User: A binder for this carboxymuconolactone decarboxylase-like domain-containing protein, from Alphaproteobacteria, faces a mostly helical site where small nonpolar side chains lie among charged ones. How does it cover the greasy patches while accommodating the charges beside them?

The target sequence is: MTSEALHTDTYARGKALSEQVNPGMEEALQARYDALVPGLSRTIVDVAYGQFYTRGTVDEKTRLLATVAALAALGGQTRPQLKVNVASARAVGATREEISEIIFQMALYGGLPSMINALNAAIEVFEAEEAADG

The starting minibinder, 83 residues long, is: SKKNGEPNAMLVYELQYFANRGMDLVRKHPTLENVKMIRGKAQYLFKTFPEEGNIMEEDLDLNDEIKKELLDFLQEAEDEILQ

Expert: Burying nonpolar surface generally helps, whereas burying a polar group without a partner has a cost, and each swap can shift that balance. All structures and changes in binding here come from computation, not experiment. Each variant is compared with its parent, the best design up to that point.

User: What does K36L do to the binder?

Expert: K36, in the binder's second helix, only grazes target E130. The variant comes out far behind in the prediction and has no reliable placement on the target. Leucine removes a positive charge near an acidic residue, which may matter, but so faint a contact hardly explains so large a loss.

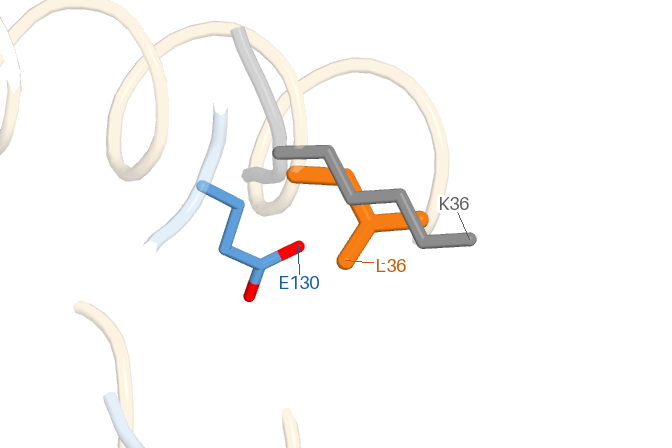
K36L overlaid on the parent's pose near target E130, with the old side chain gray, the new one orange and target residues blue. Throughout, dashed lines are the polar contacts of just the one model drawn; the text counts only contacts that most of the models share.

User: What about Y17D?

Expert: Y17, in the binder's first helix, rests against target V21 and S88 and hydrogen-bonds to target E60 and R63. The prediction puts this variant far behind. Its bound arrangement is uncertain, but aspartate probably fills too little of the ring's space, and it brings a negative charge toward target E60.

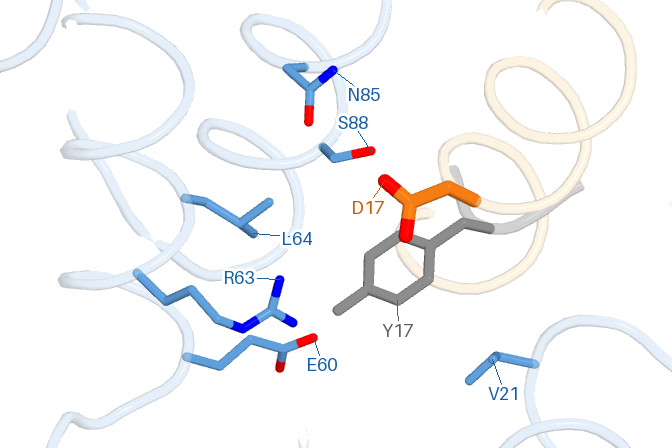
Y17D superimposed on the parent's pose, with target V21, E60, R63 and S88.

User: And Y17F?

Expert: The same tyrosine meets target V21 with its ring and offers its hydroxyl to target E60 and R63. Phenylalanine also comes out far behind, with no dependable model of its contacts. It likely gives up the hydrogen bonds without supplying anything in exchange.

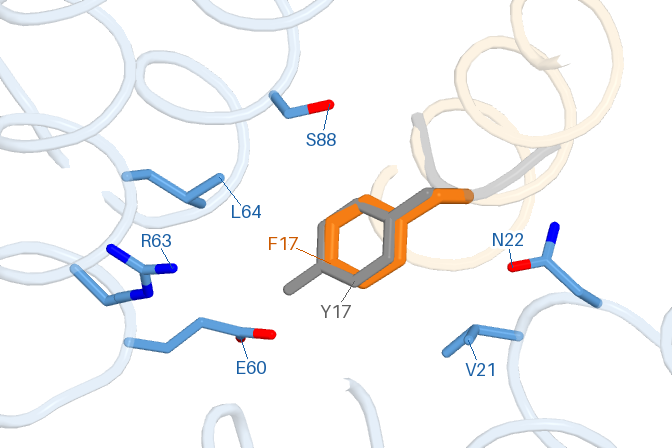
Y17F among target V21, E60, R63 and S88.

User: How does Q16K fare?

Expert: Q16, also in the first helix, lies against target N22 and hydrogen-bonds to it. Lysine leaves the design far behind in the prediction, its position unresolved. A glutamine amide can both donate and accept hydrogen bonds, so a charged group that only donates may be a poor substitute.

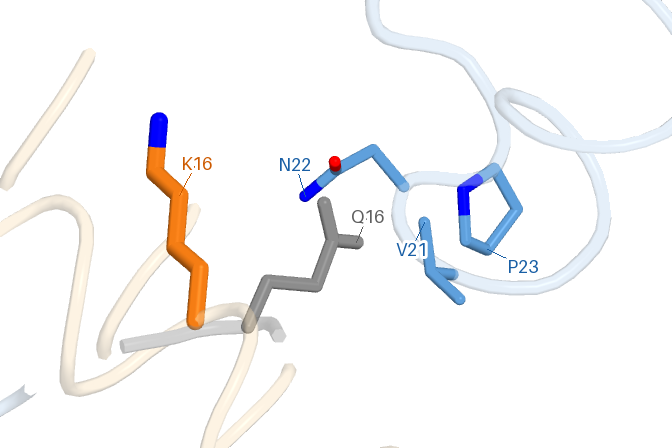
Q16K overlaid on the parent's pose beside target V21, N22 and P23.

User: What happens with N20D/E58A?

Expert: Binder N20, in the first helix, touches target V21 and hydrogen-bonds to its backbone, while binder E58, in the third, lies against target R32. The pair comes out far behind, and no trustworthy complex emerges. Aspartate cannot donate a hydrogen bond as asparagine does, and alanine removes a negative charge beside an arginine. Either swap could be responsible.

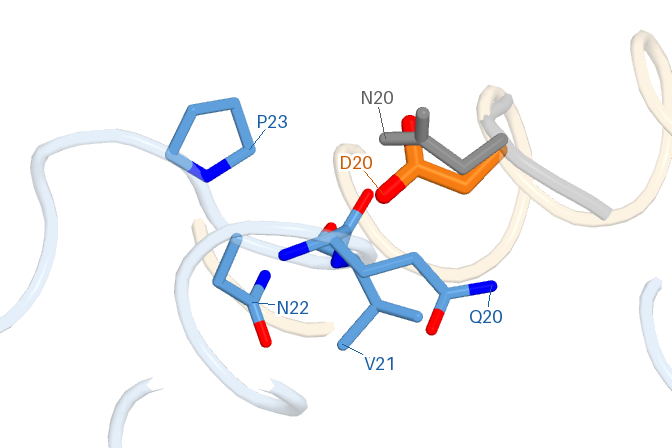
The N20D swap overlaid on the parent's pose, with target Q20, V21, N22 and P23.

User: What does Q16E give?

Expert: This again replaces the amide bonded to target N22, now with a side chain of nearly the same shape. The variant falls far behind in the prediction and cannot be placed reliably. Since both charges do poorly, the likely preference here is for a neutral hydrogen-bonding group.

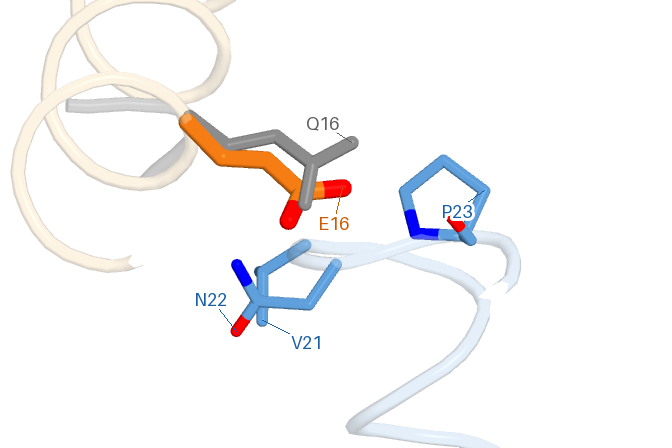
Q16E superimposed on the parent's pose near target V21, N22 and P23.

User: How about G40E/K41R?

Expert: Both sit in the binder's second helix. G40 just brushes target A128, and K41 contacts target A87, R90 and V125, with its positive charge close to that of R90. Together the swaps come out far behind, leaving the new contacts unknown. Glutamate might crowd the space that glycine leaves open, but this variant cannot separate the two effects.

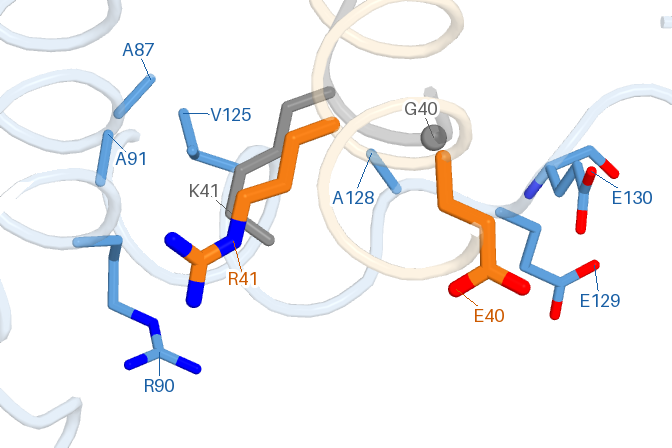
G40E/K41R overlaid on the parent's pose, with target A87, R90, V125, A128 and E129.

User: And N20L/R39M?

Expert: Binder N20 makes the hydrogen bond to the backbone of target V21, while R39, in the binder's second helix, scarcely reaches target G134. The prediction places this pair far behind, without a settled binding geometry. Leucine's side chain cannot keep that bond. Its loss would fit both variants at position 20, though each carries a second swap that clouds the reading.

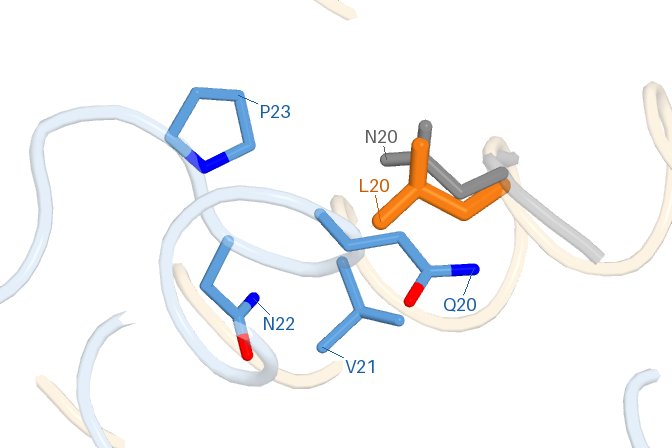
The N20L swap superimposed on the parent's pose beside target Q20, V21, N22 and P23.

User: What about Y17W?

Expert: The parent is still the starting design, whose Y17 touches target V21 and S88 and bonds to target E60 and R63. Tryptophan comes out far ahead in the prediction, and this variant becomes the parent.

The new ring nestles against target L17, V21 and Y53. Elsewhere, binder A9 gains contact with target Y33 and binder Q16 with target V21, while binder R21 now sits near the like charge of target R63. Binder E14 and N20 lose their packing against target V84 and V21, respectively. The larger ring probably buries enough nonpolar surface to outweigh the lost tyrosine hydrogen bonds, which phenylalanine and aspartate apparently cannot do.

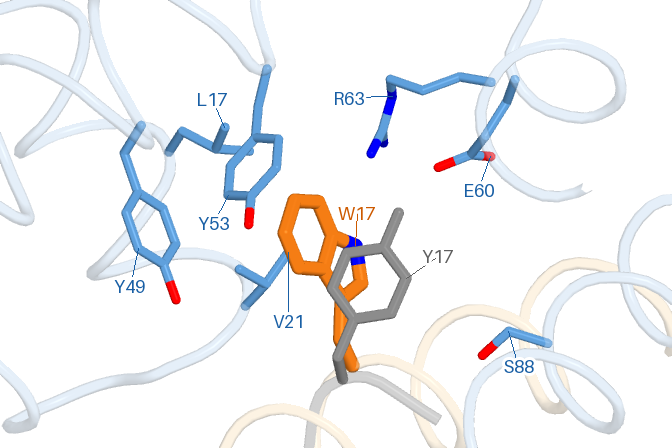
Y17W with target L17, V21, Y49, Y53, E60 and R63.

User: What does N54L do?

Expert: N54, in a binder loop, leans on target P80. This variant comes out ahead, so N54L joins Y17W in the parent. Leucine keeps the proline contact, and its hydrocarbon side chain plausibly suits that nonpolar ring better than an amide does. Binder W17 also gains contact with target Y49 and a hydrogen bond to target N22, while target V84 regains binder E14 and loses binder F49. Some of the benefit may therefore arise away from the swap.

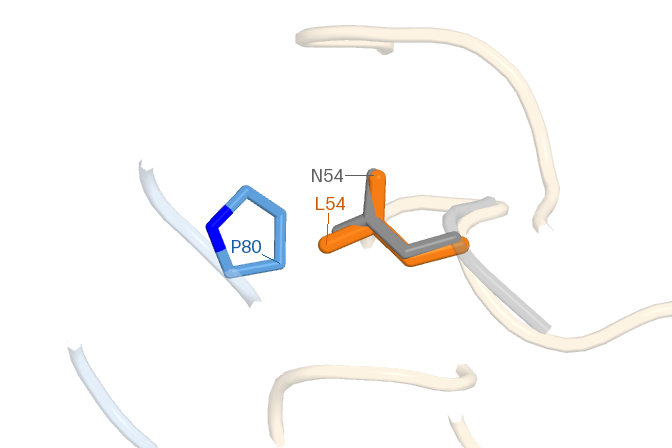
N54L beside target P80.

User: How does K41R fare alone?

Expert: Binder K41 lies against target A87, V125 and the positively charged R90. With arginine, the design comes out about level in the prediction, and the parent stays. Arginine retains those contacts and adds a salt bridge to target E129, but it still holds a positive charge beside target R90, which may limit any gain. This casts suspicion on G40E in the earlier pair, although the parent differs.

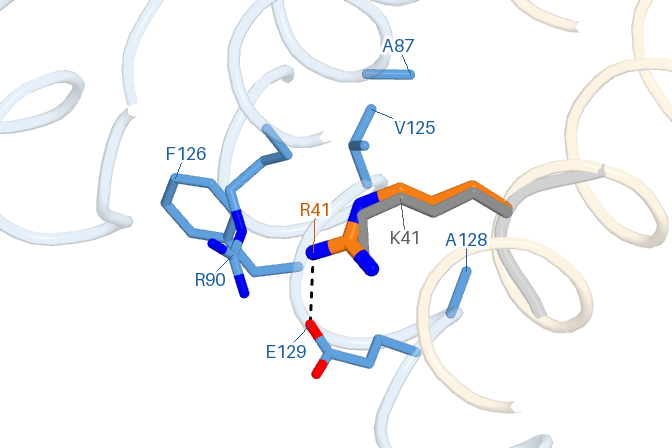
K41R among target A87, R90, V125 and E129.

User: What happens with L25F/K41A?

Expert: L25, in the binder's first helix, touches target A91, and binder K41 still sits against target A87, R90 and V125. The prediction puts the pair ahead, and both swaps pass into the parent. F25 keeps the contact with target A91, while A41 only skims target A87, A128 and E129. Relief of repulsion from target R90 is a plausible reason, since lysine and arginine both carry that burden, but this variant alone cannot assign the credit.

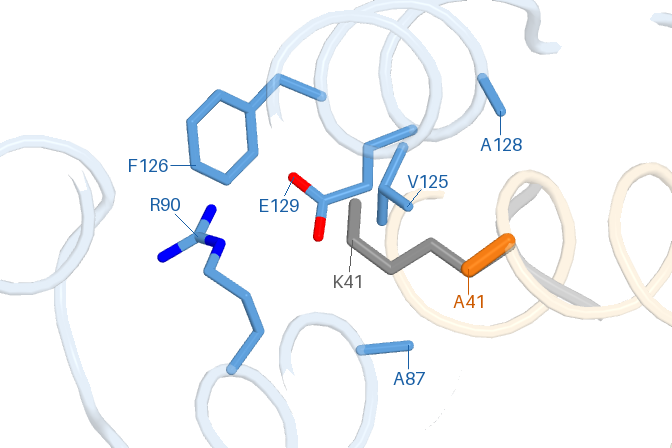
The K41A swap with target A87, R90, V125, A128 and E129.

User: And M37H?

Expert: M37, in the binder's second helix, lies along target R90 and E129. Histidine comes out roughly even with the parent and is not kept. It retains target E129, loses target R90 and hydrogen-bonds to target E130. Binder K36 also gains a salt bridge to target E130, and binder F18 and R39 reach target A91 and D133, respectively. The added contacts bring no clear predicted benefit, perhaps because the polar ones merely replace interactions with water.

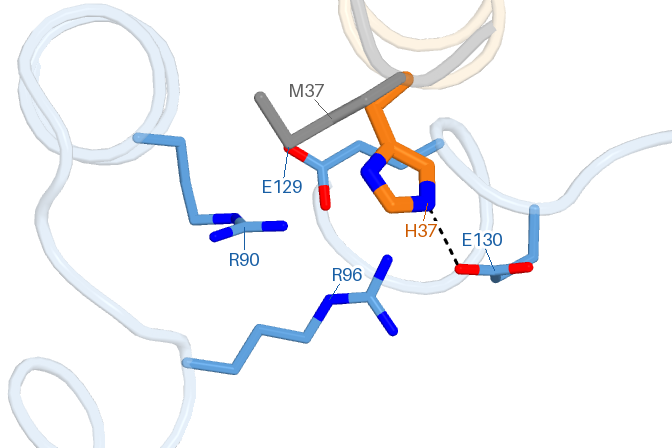
M37H near target R90, E129 and E130.

User: What about N4K/E14D?

Expert: N4, in the binder's opening loop, makes only glancing contact with target Q77 and R79. E14, in its first helix, touches target V84 and hydrogen-bonds to target N85. The prediction is about level, so neither swap is carried forward. K4 finds no lasting partner, and the shorter D14 keeps the valine contact but loses the hydrogen bond. That bond seems dispensable, unless the two swaps offset each other.

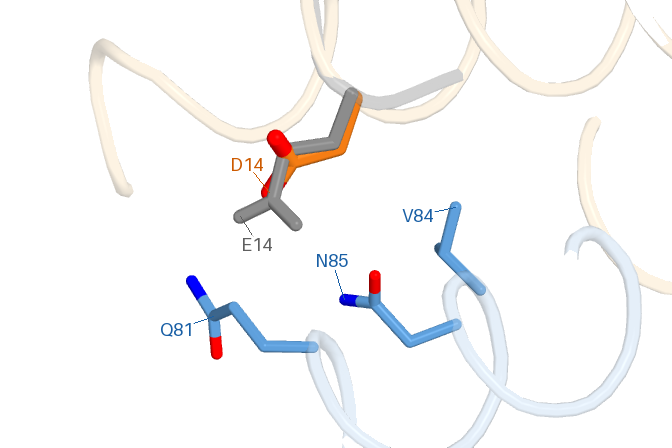
The E14D swap with target Q81, V84 and N85.

User: How does N4K/F25L compare?

Expert: In the parent, N4 brushes target Q77 and R79, and F25 rests on target A91. This variant comes out neither clearly ahead nor behind, and the parent stands. K4 again has no stable contact, while the restored leucine touches target A91 as phenylalanine does. The aromatic ring appears to add little, provided N4K is not masking a loss.

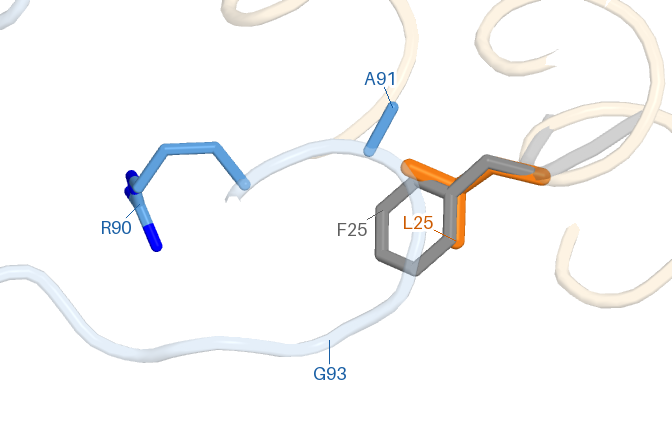
The F25L swap beside target R90, A91 and G93.

User: And N4K by itself?

Expert: Only the asparagine that grazes target Q77 and R79 changes. The variant comes out about even in the prediction and is not adopted. Lysine makes no persistent contact, so the position is probably peripheral. This suggests that E14D and F25L are each close to neutral, and in turn that K41A supplies most of the gain from L25F/K41A.

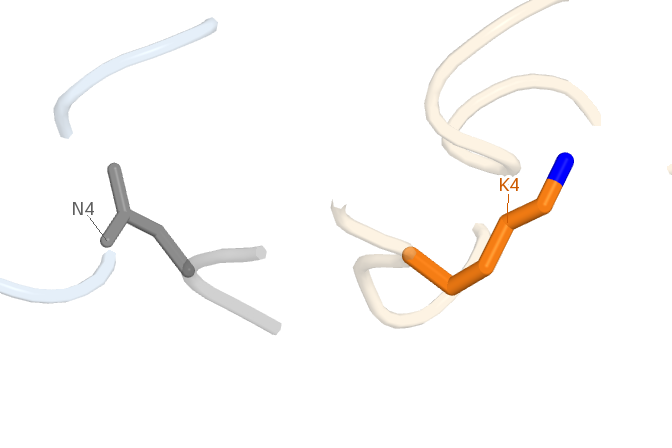
N4K with the parent binder overlaid on the variant's pose, and no target residue near enough to be drawn.

User: Which design is best overall?

Expert: The one carrying Y17W/L25F/K41A/N54L. It comes out far ahead of the starting design in the prediction, and its interface is modelled with confidence.

Its sequence is: SKKNGEPNAMLVYELQWFANRGMDFVRKHPTLENVKMIRGAAQYLFKTFPEEGLIMEEDLDLNDEIKKELLDFLQEAEDEILQ

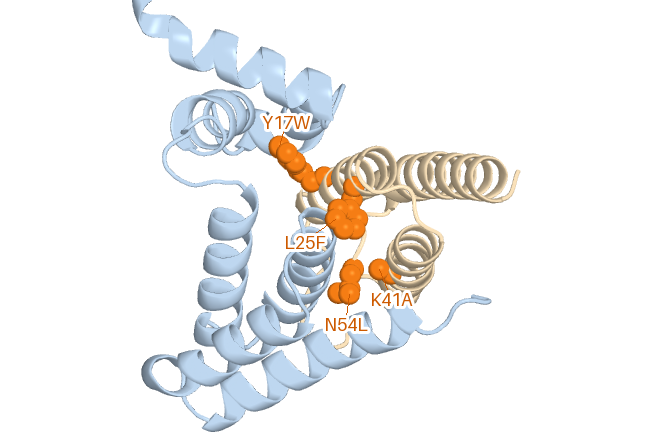
The whole final complex, with the target pale blue, the binder pale orange and the side chains of Y17W/L25F/K41A/N54L as orange spheres.

User: So what does this target want from a binder?

Expert: The predictions favor a first helix with tryptophan at position 17, set against target L17, V21, Y49 and Y53. Beside it, they favor neutral amides: Q16 for target N22 and, less certainly, N20 for the backbone of target V21. They also favor leucine at binder position 54 against target P80, and a small, uncharged residue at 41 near target R90. Either leucine or phenylalanine serves at 25, and positions 4, 14 and 37 tolerate the swaps tried.

Other parts of the modelled interface are not probed by any single swap. Binder L11, L15 and F18 cover target P80, V84 and A87, binder Y44 hydrogen-bonds to target K83 and E124, and binder R21 and E58 form salt bridges with target E60 and R32, respectively.

On the binder, the predictions argue against either charge at 16, aspartate or phenylalanine at 17, leucine at 36, and probably glutamate at 40 or a positive charge at 41. Overall, they appear to reward fuller nonpolar contact and relief of charge repulsion more than extra polar bonds to the target's acidic end.